Tuning a nanobody against a Knr4/Smi1-like protein

The target is a Knr4/Smi1-like domain-containing protein from Actinomycetes.

Target sequence: MVGKRWWTVMEFGEFDALVLRTREGLRTQDYPEGFFPFDSWRSSEEEIERVEQELDVRLPGQYKEFMVRHGGGAFLFVDLLPVVAPGPRAEDLVSVNRDSLRETGFLAVAPVGTGDWWGFTLTGTECDEAVDLRSHDDGLREREAPGFLDFLVRHGLGCDS

Starting nanobody, numbered sequentially rather than by an antibody scheme: QVQLVESGGGLVQAGGSLRLSCAASRRTDSISKMAWFRQAPGKEREFVAKIIMSTGVTTYGDSVKGRFTISRDNAEYLVYLQMDSLKPEDTAVYYCAAFARILVGGRLVPQVYWGQGTQVTVSS

Co-folded model of the target and the binder:
Amino acid sequence: MVGKRWWTVMEFGEFDALVLRTREGLRTQDYPEGFFPFDSWRSSEEEIERVEQELDVRLPGQYKEFMVRHGGGAFLFVDLLPVVAPGPRAEDLVSVNRDSLRETGFLAVAPVGTGDWWGFTLTGTECDEAVDLRSHDDGLREREAPGFLDFLVRHGLGCDS
Amino acid sequence: QVQLVESGGGLVQAGGSLRLSCAASRRTDSISKMAWFRQAPGKEREFVAKIIMSTGVTTYGDSVKGRFTISRDNAEYLVYLQMDSLKPEDTAVYYCAAFARILVGGRLVPQVYWGQGTQVTVSS
């Protein structure tokens, strides 16, 4: 029966528990220090609000809360754009999206590594909660996850939830 | 699979400079980030620098911040490590690493690749 899958949207409590278990497992694998796969370039609510105003968008609630709690950068197998760049040579949400956002109706948040991007589709100024993959070849979109935390579990942690 | 080839190592006097290069043999869009690590005799492997290939976001280890610069050539999947103001403490084998996603059975699977290393020796 598929009803439980359709009604079971990832919440922060469950997500945080998965992250903790994954981090505990990594400590036992002798990962080289510094190549640790979890960055934490957090943004304040005020910084996020300024970026929303600059791009004229409303970001998804899960995404904003994640950026306050955990932050951008590496999240195991995914590399998230920081909301605000940590330095002058780095890209951030604004620099990647400023020129393309209105033409594409897509806010890119993480590179796949294939030239494609994961991100949010816009309706007017509002970002959809779901995460889509936008192909660099033809701009076509495929739904990857129903929400940002589900996306991070699937592609960041490498789990099928 | 992906092979990483480091070059540019050698002997240099303290205060000097070297530039390391790392090239990915497969040159694929699947490499999402590349990094340098180093290991001195009798010590654990130490993170030096990393760069996100699609965005140019960089991160540095505390011991090299301000002296080393990681950079990329997007068209070639080449990464460079410019090492300035070298100290004897920088003597180590330097390893290139790449984090990639590879298509296996219709799924993108994460993989980490390591180079063979290149020796850097800084004389006092």

All structures here are modeled, so read every effect on binding as a prediction rather than a measurement.

Q: What does A35N, in the binder's CDR1, do to the starting design?

A: It is predicted to diminish binding. Ala35 rests against target Phe35, whereas the asparagine variant cannot be placed reliably. A larger, polar side chain probably fits poorly beside that ring. The starting design remains the reference, the best design so far and the basis for the next swap.

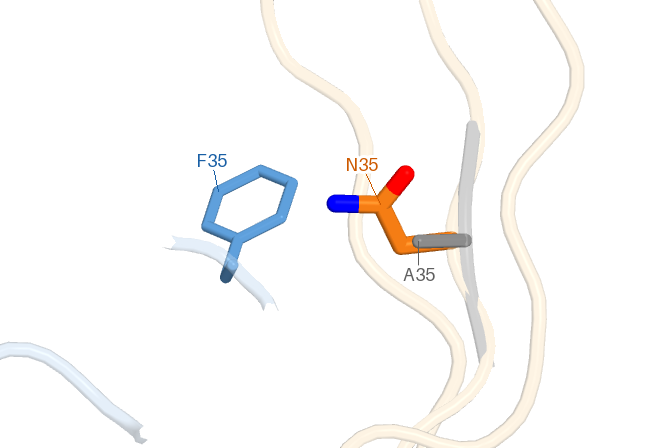
A35N laid onto the earlier pose beside target Phe35, with the old side chain gray, the new one orange and the target blue. Each close-up shows one of several predicted models, with close polar atoms joined by dashes; the discussion ignores those that don't recur across predictions.

Q: How does T55L, in CDR2, fare?

A: It brings a predicted gain and becomes the reference. Threonine lay against target Glu91. Leucine reaches target Asp79, Leu81 and Pro111, and its backbone hydrogen-bonds to that of Glu91. Nearby, binder Ile52 picks up target Trp41 and Gly73, and binder Ser54 hydrogen-bonds to Asp79. Better nonpolar packing seems to outweigh the losses, which include binder Lys33's salt bridge to Asp79.

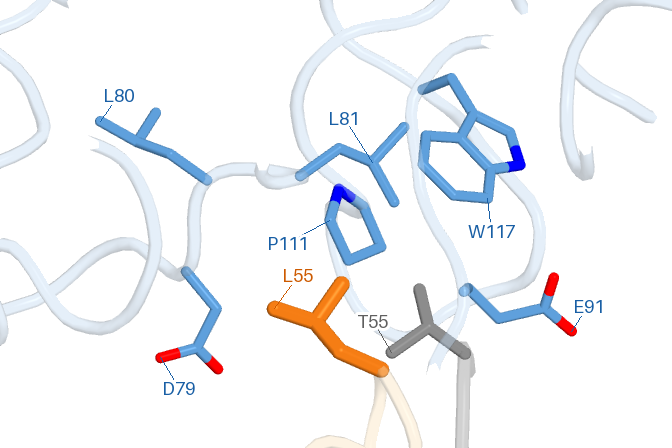
T55L among target Asp79, Leu81, Glu91 and Pro111.

Q: What if L55E is paired with V109S in CDR3?

A: Predicted binding is sharply reduced, and no dependable pose emerges. Glutamate would put a negative charge near target Asp79 and Glu91, a plausible cause. Binder Val109 only grazed target Phe77, but its share cannot be separated.

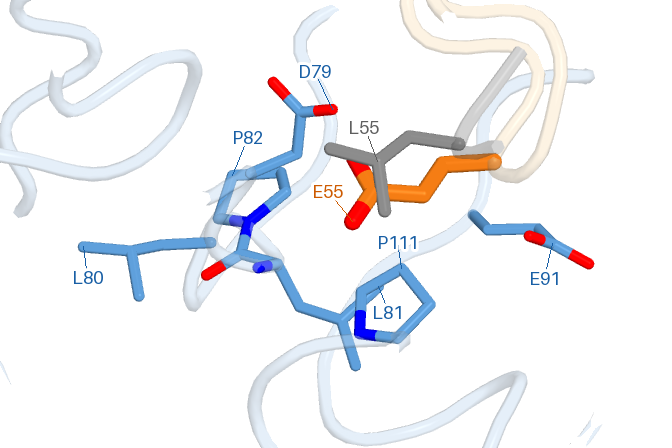
L55E with target Asp79, Leu81, Glu91 and Pro111.

Q: And L55Y on its own?

A: The calculation strongly disfavors it. With no trustworthy pose, there are no new contacts to inspect, but tyrosine may be too bulky for the space leucine fills by target Leu81 and Pro111. Leu55 stays.

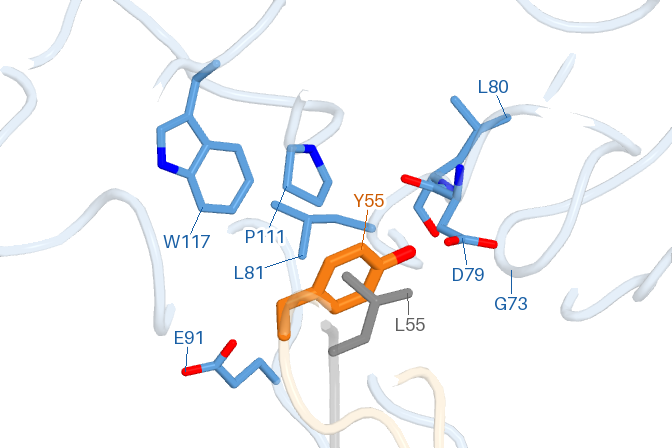
L55Y with target Asp79, Leu81, Pro111 and Trp117.

Q: What comes of S32V in CDR1 with L108A in CDR3?

A: A large predicted loss. In the reference, Ser32 skims target Asp79 and Leu108 leans on target Phe77, while the variant's placement is uncertain. Trimming leucine could remove useful packing, though the valine may also be responsible.

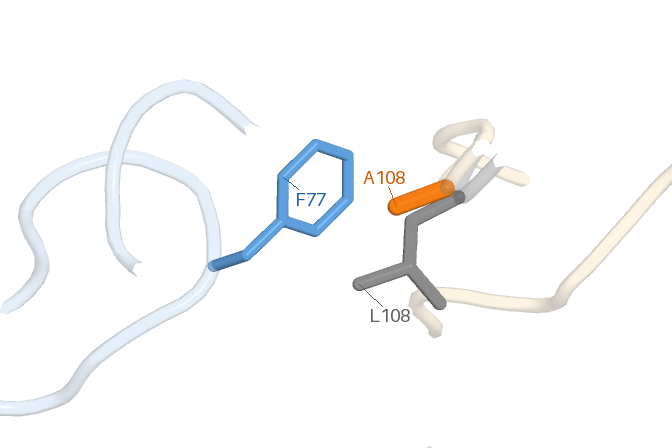
L108A beside target Phe77.

Q: How does CDR2 respond to G56D and T59F?

A: The pair is predicted to diminish binding. Phe59 meets target Asp39 and Trp41, where threonine only brushed Trp41, and Asp56 loses glycine's faint contact with target Arg89 and Ala90. Binder Ile52 also parts from target Gly73, and binder Val57 from target Pro82. The added contact may come at the expense of neighboring packing.

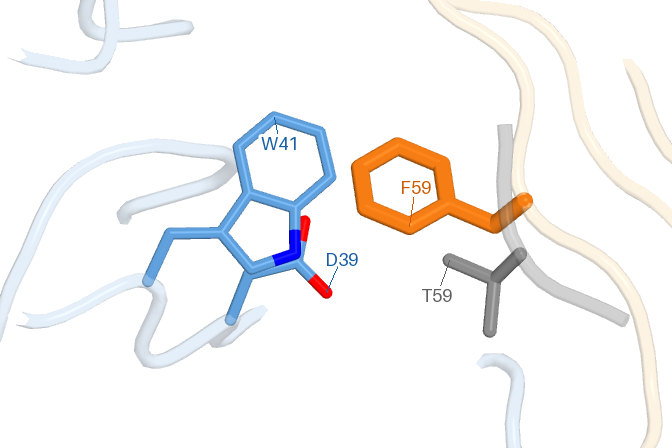
T59F near target Asp39 and Trp41.

Q: What about V57I in CDR2 together with F99I in CDR3?

A: This variant is predicted to boost binding greatly and becomes the reference. Ile57 keeps valine's contacts with target Trp41, Pro82 and Pro86 but drops Ala90. Ile99 keeps target Phe35 and Pro37 and adds Tyr31 and Phe36, while binder Pro110 gains target Leu26 and Pro37. Branched aliphatic side chains appear to nest well among these rings, although neither swap can take sole credit.

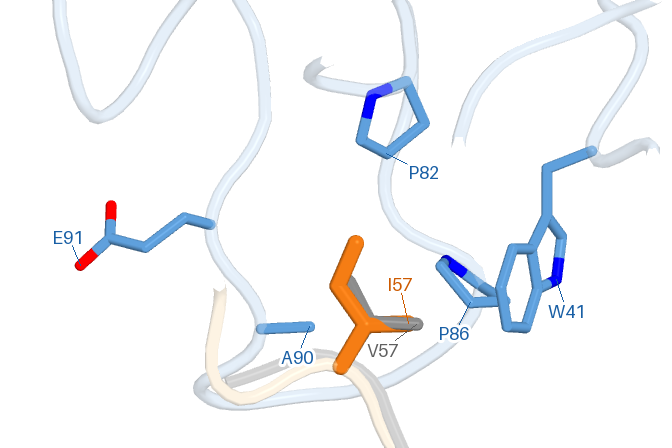
V57I with target Trp41, Pro82, Pro86 and Ala90.

Q: What follows from K33S in CDR1 and P110A in CDR3?

A: Predicted binding is improved, and both swaps enter the reference. Ser33 still touches target Phe35 but lacks lysine's salt bridge to target Asp39 and hydrogen bond to the Phe36 backbone. Ala110 retains the backbone hydrogen bond to target Tyr31 and contact with Pro37, giving up Leu26, Leu76 and Phe77. Binder Phe47 and Val112 gain target Gly34 and Pro32, respectively. With so much lost, the contacts do not readily explain the gain.

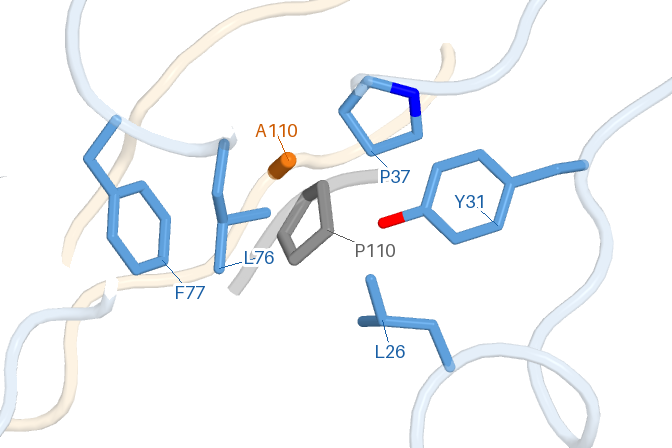
P110A amid target Leu26, Tyr31, Pro37, Leu76 and Phe77.

Q: How do I52Y in CDR2 and A97D in CDR3 work out?

A: They give a large predicted loss. Ile52 sat against target Gly73 and Asp79, whereas tyrosine contacts Trp41 and Asp79 and hydrogen-bonds to Asp39. Ala97 lay on target Phe35, but aspartate only grazes Pro32. The pose shifts, and binder Ser33, Ala35 and Phe37 all leave Phe35. A charge beside that ring is a likely culprit, though tyrosine's bulk may contribute.

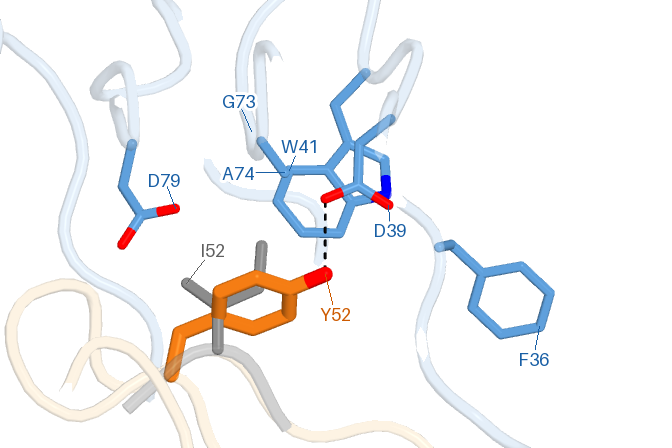
I52Y with target Asp39, Trp41, Gly73 and Asp79.

Q: What is the effect of L103Y and V104I in CDR3?

A: Predicted binding is essentially unchanged, so the reference stands. Neither position holds a lasting contact with the target before or after, which probably explains the tolerance.

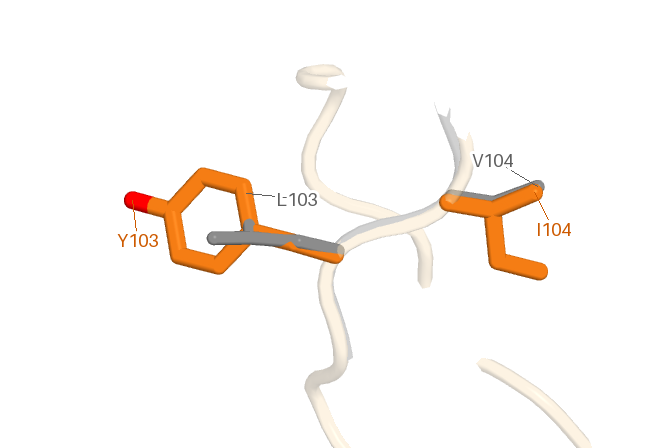
L103Y and V104I, with no target residue close enough to draw.

Q: What happens with S54N in CDR2 plus I99F?

A: The variant is strongly disfavored by the calculation. Asn54 trades serine's hydrogen bond to target Asp79 for contact with Pro111. Phe99 keeps target Phe35 and Pro37 and adds Tyr31, but binder Ala110 loses its hold on Tyr31 and Pro37. Either the missing serine bond or crowding by the ring could be to blame.

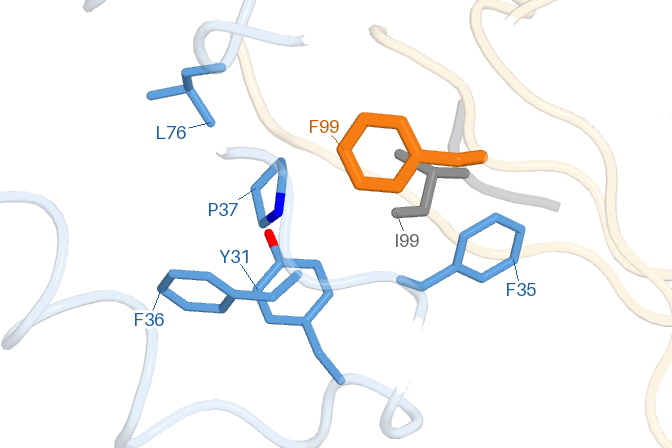
I99F among target Tyr31, Phe35, Phe36 and Pro37.

Q: Where do S33V and G56L lead?

A: To about the same predicted binding, and neither is kept. Valine touches target Phe35 as serine does, and Leu56, like glycine, hardly reaches target Arg89 and Ala90. The extra nonpolar bulk apparently finds little new to cover.

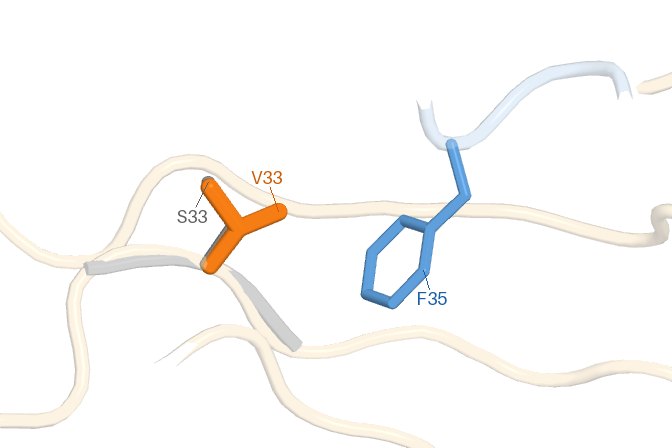
S33V next to target Phe35.

Q: How does I52T fare alongside L108Y?

A: Predicted binding falls steeply. Thr52 keeps target Asp79 but loses Gly73, and Tyr108 gives up leucine's contact with target Phe77. Binder Arg101 also loses its hydrogen bond to the Phe77 backbone. Thinner packing at either site could account for the drop.

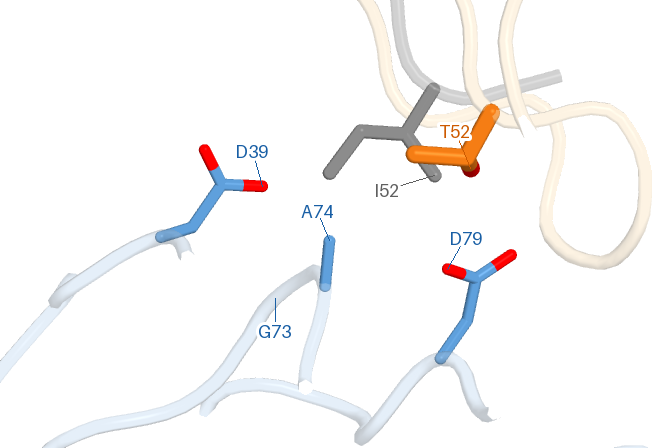
I52T with target Asp39, Gly73, Ala74 and Asp79.

Q: What do L55S and I57T do together?

A: They produce a predicted loss. Ser55 preserves the backbone bond to target Glu91 but sheds Asp79, Leu81 and Pro111. Thr57 holds target Pro86 while losing Trp41 and Pro82. These small polar side chains seem unable to replace the packing of the nonpolar ones.

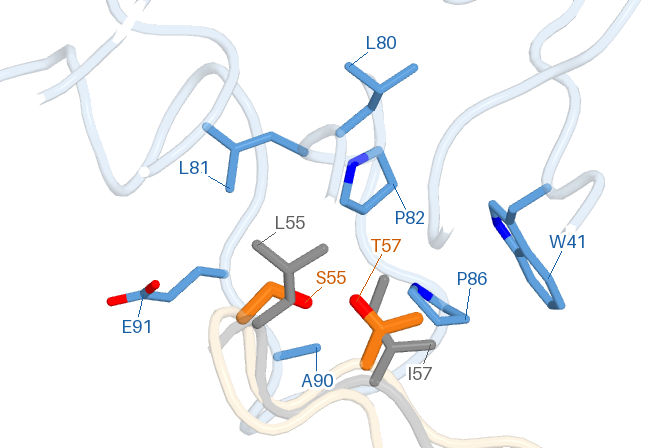
L55S and I57T with target Trp41, Leu81, Pro82, Pro86, Glu91 and Pro111.

Q: What about L108R alone?

A: The calculation is indifferent, and Leu108 stays. Arginine still lies against target Phe77 and adds a hydrogen bond to the backbone of target His155, while binder Arg101 loses its bond to the Phe77 backbone. Arginine's long stem may stand in for leucine, with the bond changes roughly canceling.

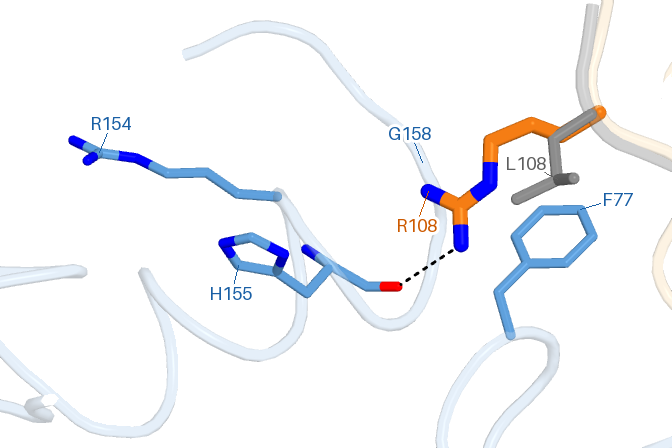
L108R near target Phe77, Arg154, His155 and Gly158.

Q: How does M34W in CDR1 combine with L108F?

A: Predicted binding is reduced. Phe108 keeps contact with target Phe77, and Trp34, like methionine, merely skims target Phe35. Binder Leu55 gains target Gly73 and Leu80. Binder Arg101 loses its Phe77 bond, but that also happened with L108R at no net cost, so the contacts leave this result unexplained.

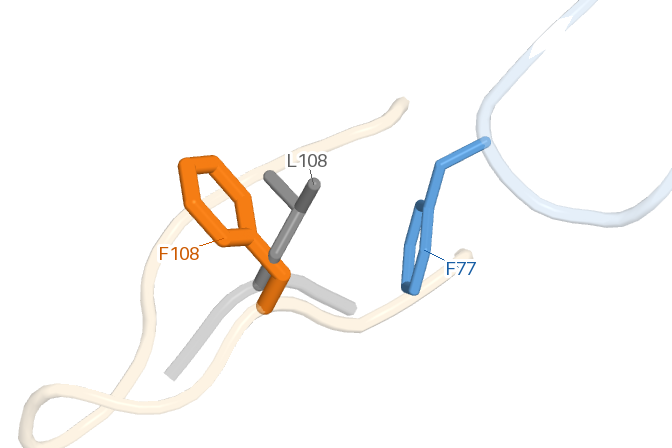
L108F beside target Phe77.

Q: What results from A97S and A98P in CDR3?

A: They are predicted to diminish binding greatly. Ala97 rested on target Phe35 and Ala98 brushed it, yet neither replacement holds a stable contact. Binder Ser54 also loses its bond to target Asp79, and binder Ile99 leaves target Pro37. Serine may be too polar here, or proline may distort the base of the loop.

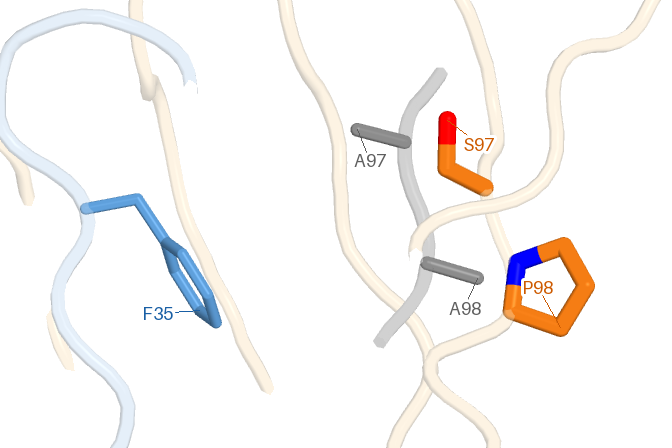
A97S and A98P with target Phe35.

Q: How does CDR2 take T58P?

A: Predicted binding holds roughly level, and the reference is retained. Threonine has only glancing contact with target Trp41, and proline is similarly peripheral to Trp41 and Ala90, so little seems to depend on this side chain.

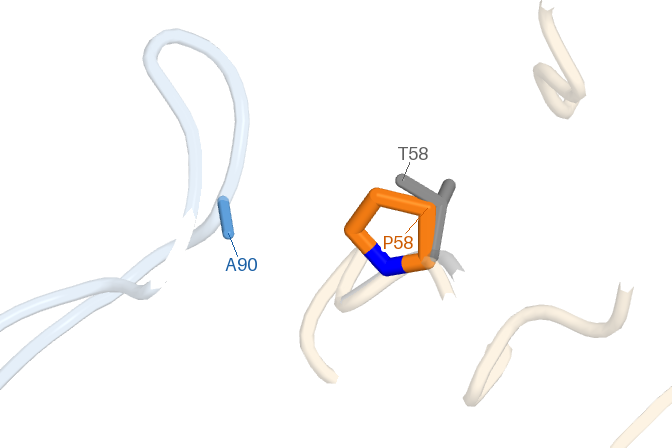
T58P near target Ala90.

The best design overall carries K33S, T55L, V57I, F99I and P110A. It shows a large predicted gain over the start, and its interface is modeled with confidence.

Final sequence: QVQLVESGGGLVQAGGSLRLSCAASRRTDSISSMAWFRQAPGKEREFVAKIIMSLGITTYGDSVKGRFTISRDNAEYLVYLQMDSLKPEDTAVYYCAAIARILVGGRLVAQVYWGQGTQVTVSS

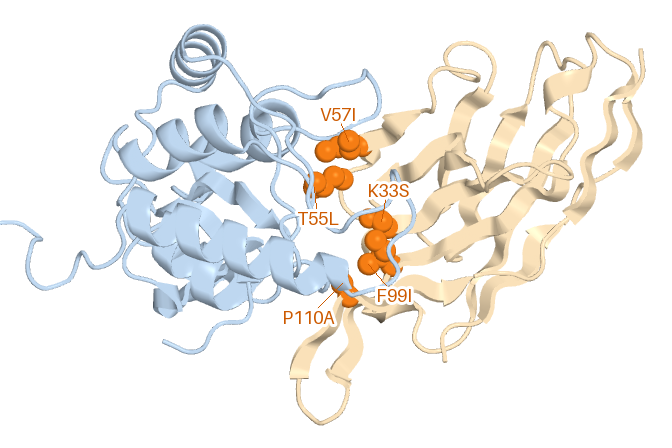
The final complex, with the target pale blue, the binder pale orange and side chains that differ from the start as orange spheres.

The predictions favor a binder that surrounds target Phe35 with compact, uncharged side chains: alanine at 35 and 97, serine or valine at 33, and isoleucine at 99, supported by framework Phe37. In CDR2 they favor aliphatic packing, with Leu55 against target Leu81 and Pro111, Ile57 against target Trp41, Pro82 and Pro86, and Ile52 against target Gly73 and Asp79. Among the retained swaps, only T55L shows its benefit in isolation.

Polar contacts complete the modeled interface. Binder Ser54 and Arg101 engage target Asp79, binder Lys50 pairs with target Asp39, and the backbone of binder Ala110 bonds to target Tyr31. At binder position 108, either leucine or arginine serves to cover target Phe77.

The predictions argue most directly against asparagine at binder position 35 and tyrosine at 55. Paired swaps also suggest avoiding acidic or small polar residues at 55 and 97, threonine at 52 or 57, tyrosine at 52, and phenylalanine at 99. The swaps tried at the peripheral positions 58, 103 and 104 offer no predicted advantage.